Reading a Charged, Ridged Surface: A Nanobody Against a DUF6294 Domain

The target was the DUF6294 domain-containing protein from Mycobacteriales, and its site posed a mixed chemical problem. Strands offered greasy side chains such as I121, A122 and M109, but charge lay close by: E123 on one side, and R97, R116 and R119 around it. A binder had to cover the nonpolar patches without leaving those charges poorly matched. Every structure and every effect on binding described here was computed with a structure prediction model; none was measured.

The target's sequence: MRTRITRSLSVAAAWIVLGAALPATAHAGPTERRFHWDELRSGDCRMYDATWKVNSSGVATFDANLISSTGDDAWLMHAELFDRNDSYLVNLVVKNRPPDPGDRGKFVMGLPFANRSTRWIAEGKFDRKWFPLVDGMKLRSHC

The binder was a nanobody, numbered sequentially along the chain shown rather than by an antibody scheme. It began as: EVQLVESGGGVVQPGGSLRLSCVASRITISDSLMAWYRQTPGNQRDWLATILTSGGTYYADSVKGRFTVSRDNAKNTVYLQMNSLRPEDTALYYCRDDVIGYWGQGTLVTVSS

Structure prediction before any mutation:
């Protein structure tokens, strides 16, 4: 099994706490968290500039570049969300019809051609109740 | 079975415009991650654009600003509006359901003077 678990802490925007004389109940928390990986490897495959974004509505979007050195591959990915104490919260599921109905958390991208970069865009979802606790993400990959 | 049928291809001069259509059957495009690709002879298919179920769009750098992906859910149709066409845009154009991997048959676009 070539599952790669890679934790990426998002490059959070530097938050300037609201210092204006606003009502104490008017706190603006983040509505979106980003997780970035410069490079991930699995088998003959590499992934570049991968980003998951998750938002307060329980929607996630993925954007990455993929390449296979041999072609005729597929990248399979599971994405898990963690809190500030590195405790598992929830996994992402495919937002629509999953390519594998028996594993709704499996994201798949085919890589039929050798040494050709391709873009992978995906949508996931999770129960939005978890969003306030989300601090990290781990990817499990197989290619 | 799922079918994707592209149309709207043709011959156009450089700087011209075309709108491609992809009519889907047996899937609901509003629930699918739909994308456009193109292929030149002897080459593999290149990704061009994706429209998310939410309506968000992504584009390859080579077409950003010139091409626009959109959809009409009532007609179960995805569109690719191509503006400022160049000779290098000459290709067979495909739509695809990127989640499940269904492909259309393709529609030919030729950009020449």
């Amino acid at each position: 099994m070539r599952t790669r678990i890679t934790r990426s802490l998002s490059v959070a925007a530097a938050w300037i706490v609201l210092g204006a004389a606003l009502p104490a109940t008017a706190h603006a928390g983040p509505t979106e968290r980003r997780f970035h990986w410069d490079e991930l490897r699995s088998g003959d495959c590499r992934m570049y500039d991968a980003t998951w974004k998750v938002n307060s509505s329980g929607v996630a979007t993925f954007d990455a570049n993929l390449i296979s050195s041999t072609g005729d591959d597929a990248w399979l990915m599971h994405a898990e969300l963690f809190d500030r104490n590195d405790s598992y919260l929830v996994n992402l599921v495919v937002k629509n019809r999953p390519p594998d109905p028996g594993d709704r958390g499996k994201f798949v991208m085919g890589l039929p051609f050798a040494n050709r970069s391709t873009r992978w865009i995906a949508e996931g979802k999770f129960d939005r109740k978890w969003f306030p606790l989300v601090d990290g993400m781990k990817l499990r990959s197989h290619c | 079975e799922v079918q994707l049928v592209e149309s709207g291809g043709g011959v156009v001069q450089p700087g011209g415009s075309l709108r491609l259509s992809c009519v889907a059957s047996r899937i609901t495009i509003s629930d699918s991650l739909m994308a456009w690709y193109r292929q030149t002879p002897g080459n593999q298919r290149d990704w061009l654009a994706t429209i998310l179920t939410s309506g968000g769009t992504y584009y390859a750098d080579s077409v950003k600003g010139r091409f626009t992906v959109s959809r009409d859910n009532a007609k179960n149709t995805v569109y690719l509006q191509m503006n400022s066409l160049r000779p290098e845009d000459t290709a067979l154009y495909y739509c695809r359901d990127d989640v499940i991997g269904y492909w259309g048959q393709g529609t030919l676009v030729t950009v020449s003077s």

In this first reference, the binder's L33 (CDR1) lay on the target's A122, while T50 and Y58 (CDR2) covered I121. L52 and T53 (CDR2) met E123, D46 in the framework formed a salt bridge with R116, and I100 (CDR3) rested on R97.

1. The first mutant carried two CDR1 replacements, D31T and S32Y. In the reference, D31 sat loosely near the target's N96 and R97, and S32 near N96. Predicted binding was weaker, and the reference stayed. The model gave no reliable placement for the new side chains, so their contacts can't be described. One plausible factor was the loss of D31's negative charge close to R97.

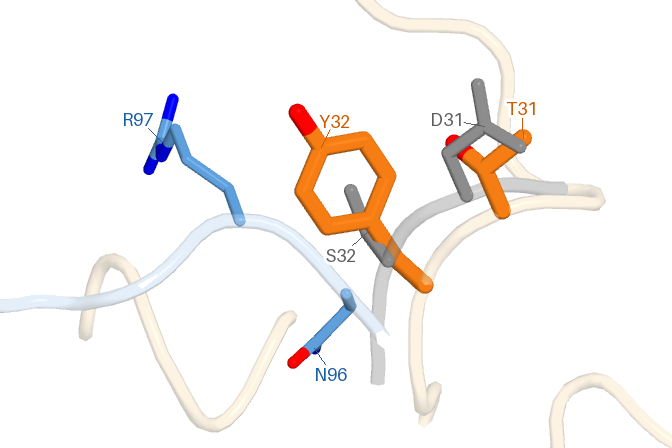
Close-up of D31T and S32Y with the target's N96 and R97; the old side chains are gray, the new ones orange and the target's residues blue. The close-ups each come from a single predicted structure, whose polar contacts are dashed; the text follows the consensus of the predictions, so the two can differ.

2. Next came V99P and G101F, both in CDR3. V99 had only light contact with the target's V94, R97 and P99, and G101 had no steady partner. Together the replacements were expected to help, and this mutant became the reference. The binder's P99 now lay against the target's own P99, and F101 came near V108, M109 and G110. The added nonpolar surface probably suited this stretch, though the pair can't be separated.

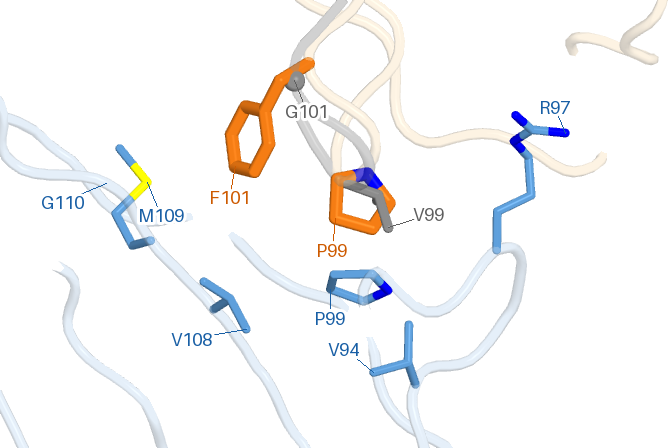
Close-up of V99P and G101F with the target's V94, R97, P99, V108, M109 and G110.

3. S32G and L52R were then combined. S32 was lightly placed by the target's N96 and R97, while L52 lay against E123. Predicted binding was far weaker, so the reference was kept. No dependable pose emerged. Arginine's charge is opposite to that of E123, yet this wasn't enough; its length may have been hard to fit where leucine had been.

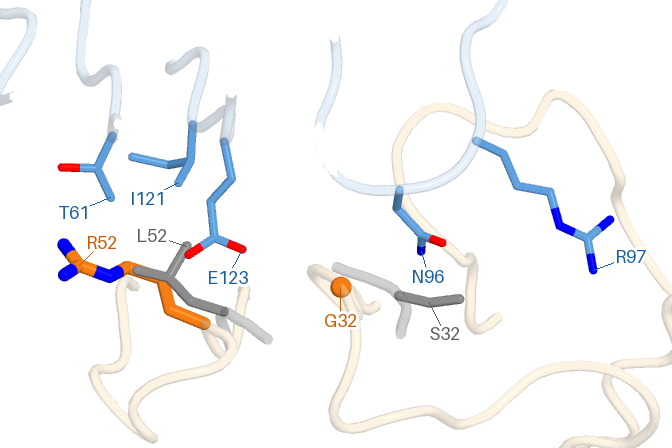
Close-up of S32G and L52R with the target's T61, N96, R97, I121 and E123.

4. L52R returned, this time beside T53E. L52 touched the target's E123. T53 did more: its side chain hydrogen-bonded to K95 and E123, and its backbone also bonded to E123. This mutant, too, was expected to hurt binding badly, and it was set aside. The interface wasn't confidently modelled. A second acid facing E123 would probably have been repelled, but L52R was present as well, so the blame can't be assigned.

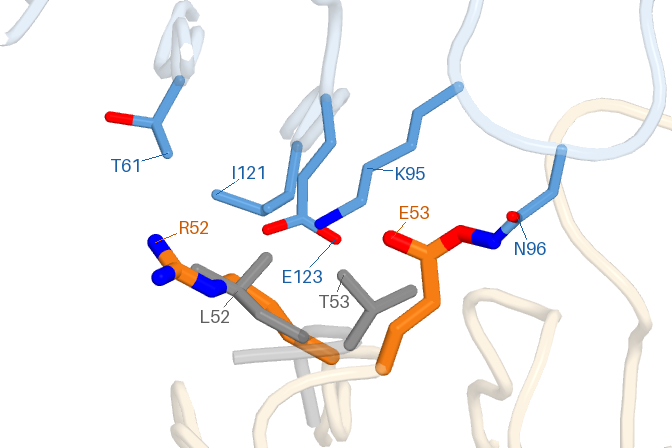
Close-up of L52R and T53E with the target's T61, K95, N96, I121 and E123.

5. S54R in CDR2 was paired with I100L in CDR3. S54 was just within reach of the target's E123, and I100 rested on R97. The prediction was for much weaker binding; the reference didn't change. With no trustworthy pose, the contacts offered no explanation, and simple charge attraction between R54 and E123 would have suggested the opposite.

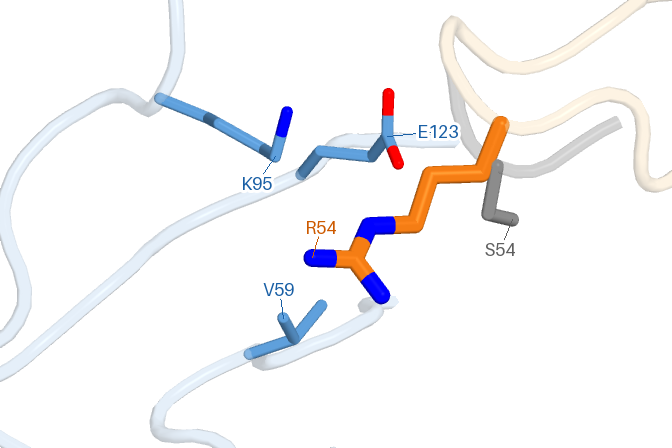
Close-up of S54R with the target's V59, K95 and E123.

6. S32L and S54D followed. S32 had slight contact with the target's N96 and R97, and S54 with E123. Predicted binding was essentially unchanged, so the reference remained. L32 settled on N96, while D54 placed a negative charge near the negative E123. Elsewhere, the backbones of L33 and D97 gained hydrogen bonds to N96, the binder's P99 moved from the target's P99 to M109, and I100 left R97. Gains and losses may simply have balanced.

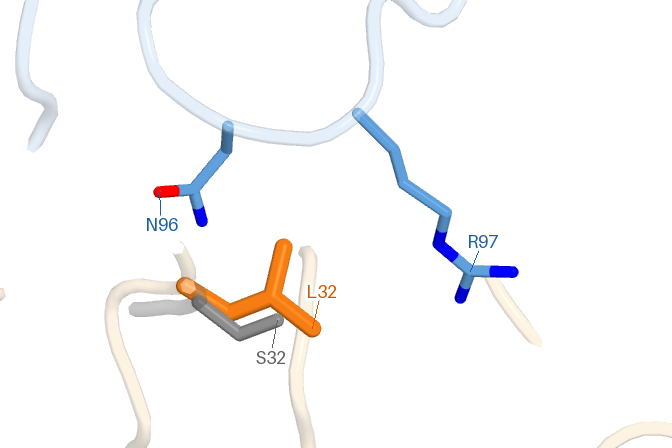
Close-up of S32L with the target's N96 and R97.

7. The next mutant had Y58L in CDR2 and P99A in CDR3. Y58 covered the target's I121, and the binder's P99 lay on the target's P99. Binding was predicted to be far weaker, and neither replacement was kept. The new pose was too uncertain to read. Leucine lacks tyrosine's aromatic ring and hydroxyl, a likely cost, although P99A also removed nonpolar surface.

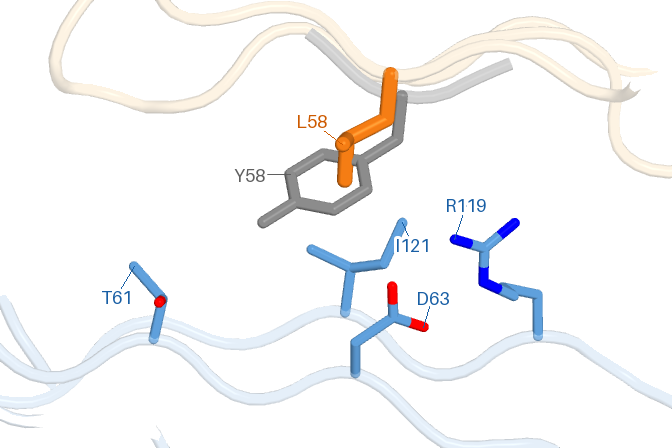
Close-up of Y58L with the target's T61, D63, R119 and I121.

8. D31N was tested with T50M. D31 stood near the target's N96, and T50 lay on I121. The pair was expected to hurt, and the reference held. N31 stayed loosely near N96 and R97, and M50 still covered I121, but the binder's L33 lost its contact with A122. Asparagine is close to aspartate in size but uncharged, so a weaker attraction to R97 may have contributed.

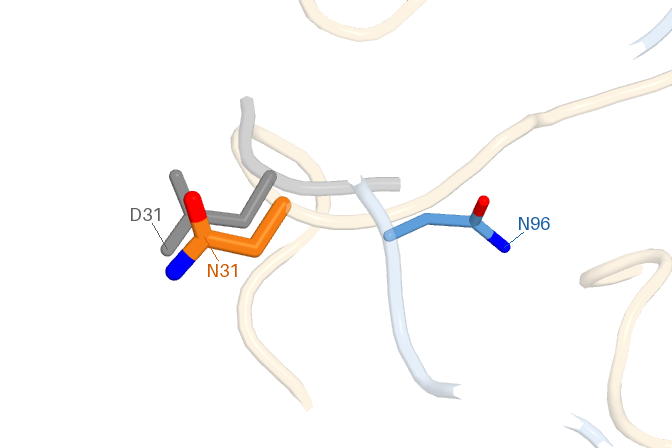
Close-up of D31N with the target's N96.

9. L33I in CDR1 was joined to L52N in CDR2. L33 touched the target's A122, and L52 touched E123. Predicted binding was stronger, and both replacements were carried forward in a new reference. I33 now covered I121 as well as A122, and N52 remained against E123. The binder's Y37 gained a hydrogen bond to T118, R45 met F113, and R96's side chain bonded to the backbone of G110, while I100 lost R97. A small polar residue beside E123 probably suited the site better than leucine, but the two effects weren't isolated.

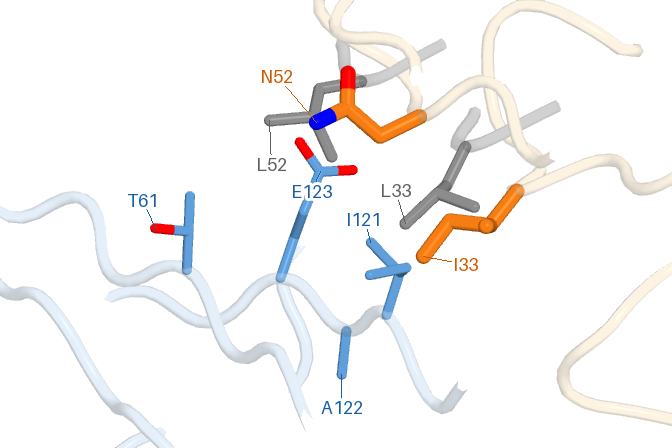
Close-up of L33I and L52N with the target's T61, I121, A122 and E123.

10. D31G and I33V both fell in CDR1. D31 had light contact with the target's N96 and R97, and I33 lay on I121 and A122. The mutant was expected to bind far more weakly, leaving the reference in place. G31's backbone did bond to the backbone of R97, but V33 made only slight contact with I121 and E123, and F101 lost P112. Valine is smaller than isoleucine and probably covered less of the nonpolar patch.

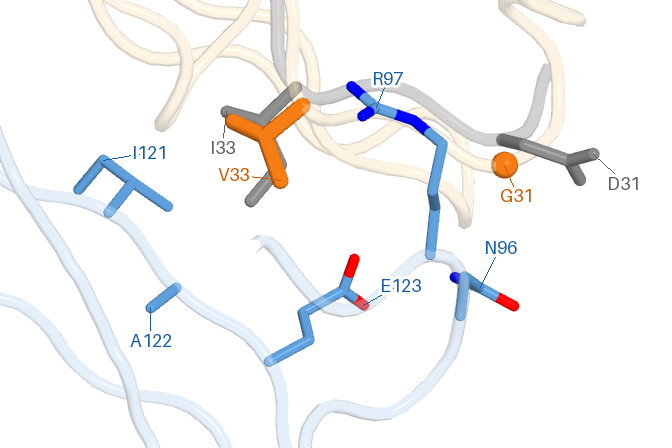
Close-up of D31G and I33V with the target's N96, R97, I121, A122 and E123.

11. I27L in CDR1 was combined with D98K in CDR3. I27 lay on the target's R97, and D98 on M109. Predicted binding dropped sharply, and the reference stood. L27 kept its contact with R97. K98's side chain bonded to the backbone of R119, and Y58 gained contact with R119, but R96 lost its bond to G110. Bringing a positive lysine close to a positive arginine was a likely drawback.

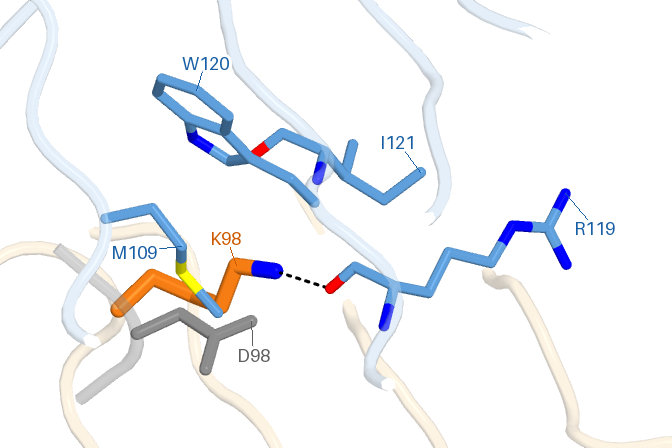
Close-up of D98K with the target's M109, R119, W120 and I121.

12. T53N and F101L came next. T53 held the target's E123 through both side-chain and backbone hydrogen bonds, while F101 covered G110 and P112. The result was weaker predicted binding, and no change of reference. N53 kept the backbone bond and leaned on N96, but its side chain no longer bonded to E123, a plausible cost. L101 kept both of F101's contacts, and S54's backbone gained a bond to E123.

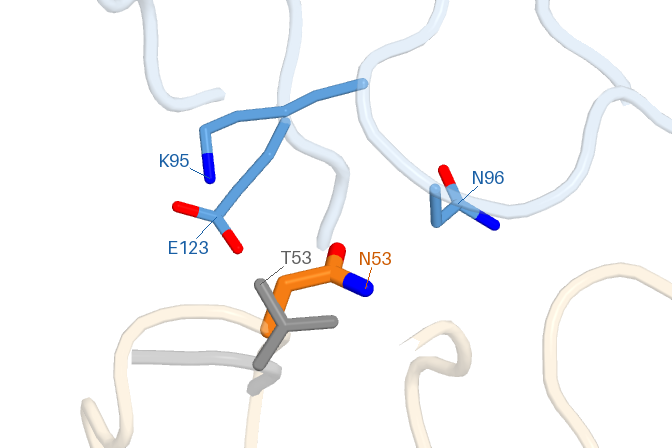
Close-up of T53N with the target's K95, N96 and E123.

13. S32A was paired with D98G. S32 hydrogen-bonded to the target's R97, and D98 lay on M109. This mutant was expected to help, and it became the reference. A32 packed against R97 without the hydrogen bond, and G98 kept only light contact with M109. In exchange, D31 settled on N96 and W103 on F113. This extra packing may have outweighed the lost bond, though the contacts don't show which replacement mattered.

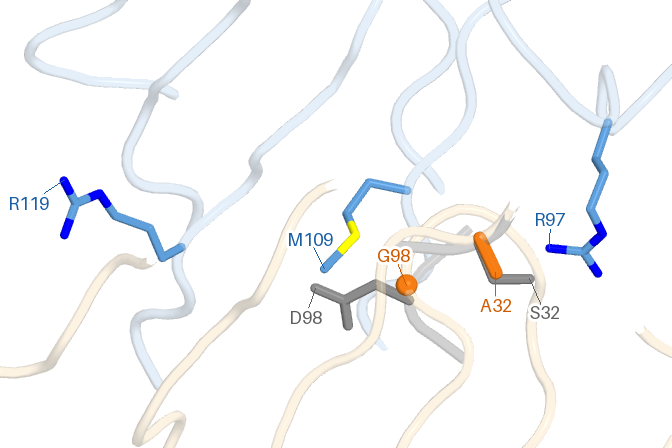
Close-up of S32A and D98G with the target's R97, M109 and R119.

14. D31I and I33L altered CDR1 again. D31 lay against the target's N96 and R97; I33 covered I121, A122 and E123. Binding was predicted to be much weaker, and the reference was retained. I31 had only loose contact with N96 and R97. L33 touched N96, A122 and E123 but lost I121, and contacts from A32, F101 and W103 disappeared too. Removing the acid beside R97 probably contributed.

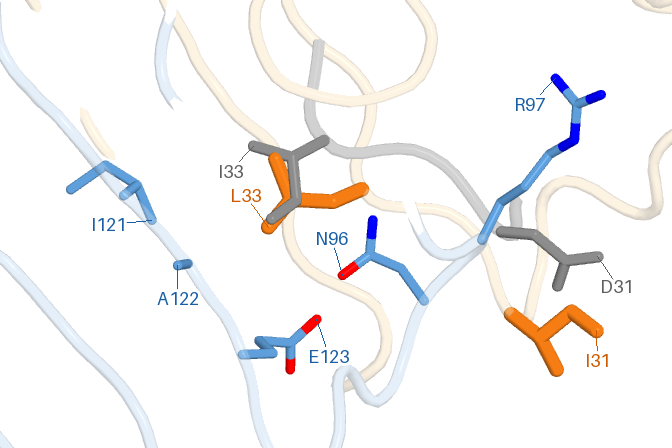
Close-up of D31I and I33L with the target's N96, R97, I121, A122 and E123.

15. Y58M was made with I100L. Y58 covered the target's I121, and I100 was only loosely near R97. A large loss of binding was predicted, so the reference carried on. No pose could be trusted. Methionine is nonpolar and flexible but has no aromatic ring, which may have mattered at I121.

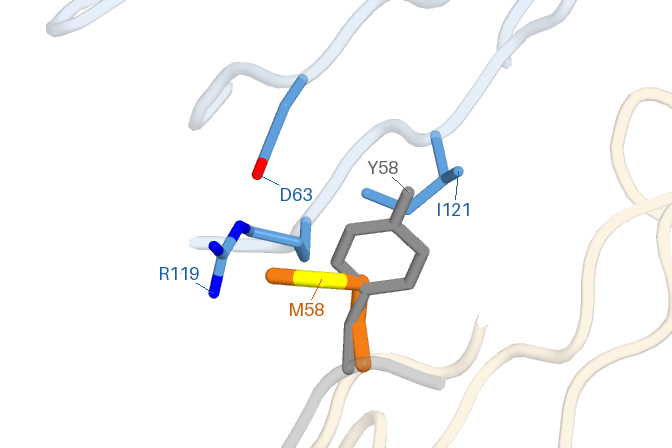
Close-up of Y58M with the target's D63, R119 and I121.

16. Y58L reappeared, now with F101Q. Y58 lay on the target's I121, and F101 on G110. Again the mutant was expected to hurt severely, and the reference was unchanged. Its contacts couldn't be assigned. Both replacements removed an aromatic ring, a plausible shared cause.

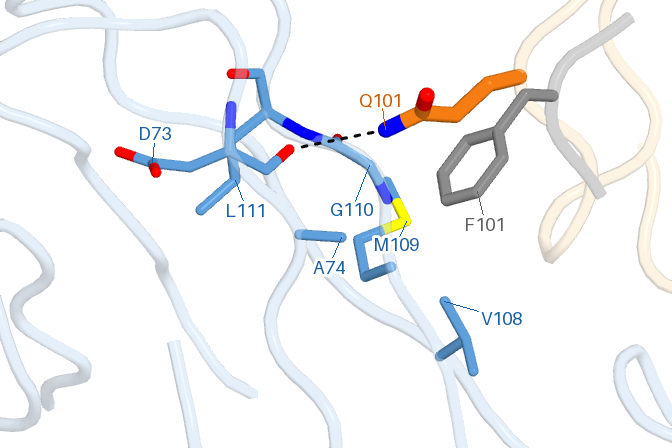
Close-up of F101Q with the target's D73, A74, V108, M109, G110 and L111.

17. Y58M was also joined to I100W. Y58 still covered the target's I121, and I100 had slight contact with R97. Predicted binding was far weaker, and the reference was left as it was. The model offered no confident arrangement. If tryptophan brought any benefit at position 100, it didn't make up for the loss of Y58.

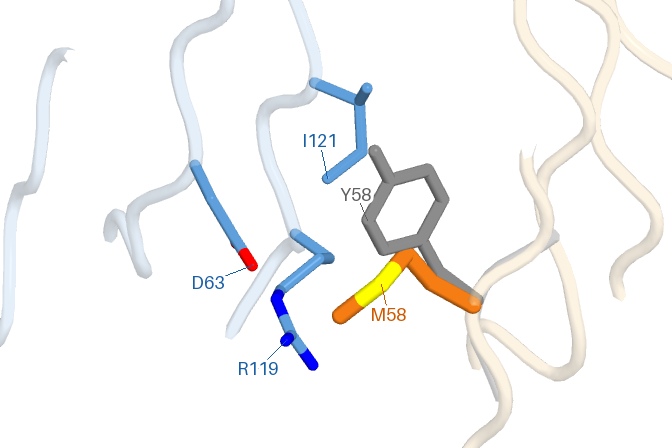
Close-up of Y58M with the target's D63, R119 and I121.

The best design overall was therefore the mutant with S32A and D98G, built on V99P, G101F, L33I and L52N. Its predicted binding was far stronger than the starting design's, and its interface was modelled with confidence.

The final sequence: EVQLVESGGGVVQPGGSLRLSCVASRITISDAIMAWYRQTPGNQRDWLATINTSGGTYYADSVKGRFTVSRDNAKNTVYLQMNSLRPEDTALYYCRDGPIFYWGQGTLVTVSS

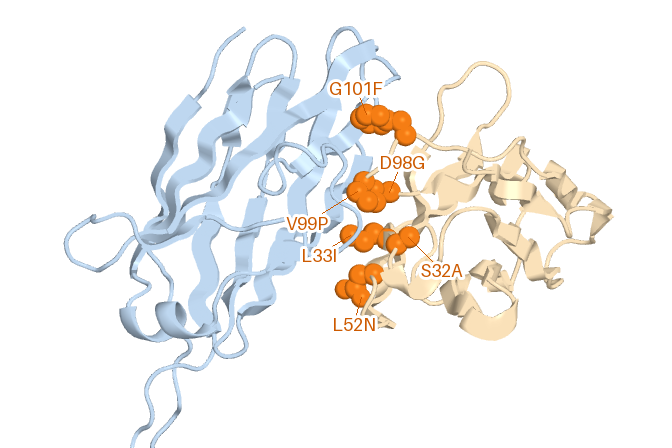
The whole final complex, with the target pale blue, the binder pale orange and the side chains that differ from the start shown as orange spheres.

What, then, did this target want from a binder? At the target's I121 and A122, the predictions favored isoleucine at position 33 and tyrosine at 58. Leucine or methionine at 58 went with a large loss alongside every partner tried, although neither was tested alone. Beside E123, they favored small, uncharged polar residues: N52 and T53, with T53 bonding through both side chain and backbone. Arginine at 52 is best avoided, and glutamate at 53 looked risky.

Near R97, an acid at position 31 appeared valuable, since all four uncharged substitutes came in weaker mutants, always with a second change. Position 32 was more tolerant: alanine appeared in the best design, and leucine in a neutral pair. In CDR3, P99 and F101 suited the nonpolar stretch around M109 and G110, while lysine at 98, near R119, is better avoided. The framework's D46 kept its salt bridge with R116 and deserves to be preserved. In short, the predictions favor well-shaped nonpolar cover over the strands, small polar groups at E123, and acids, not added positive charge, facing the arginines.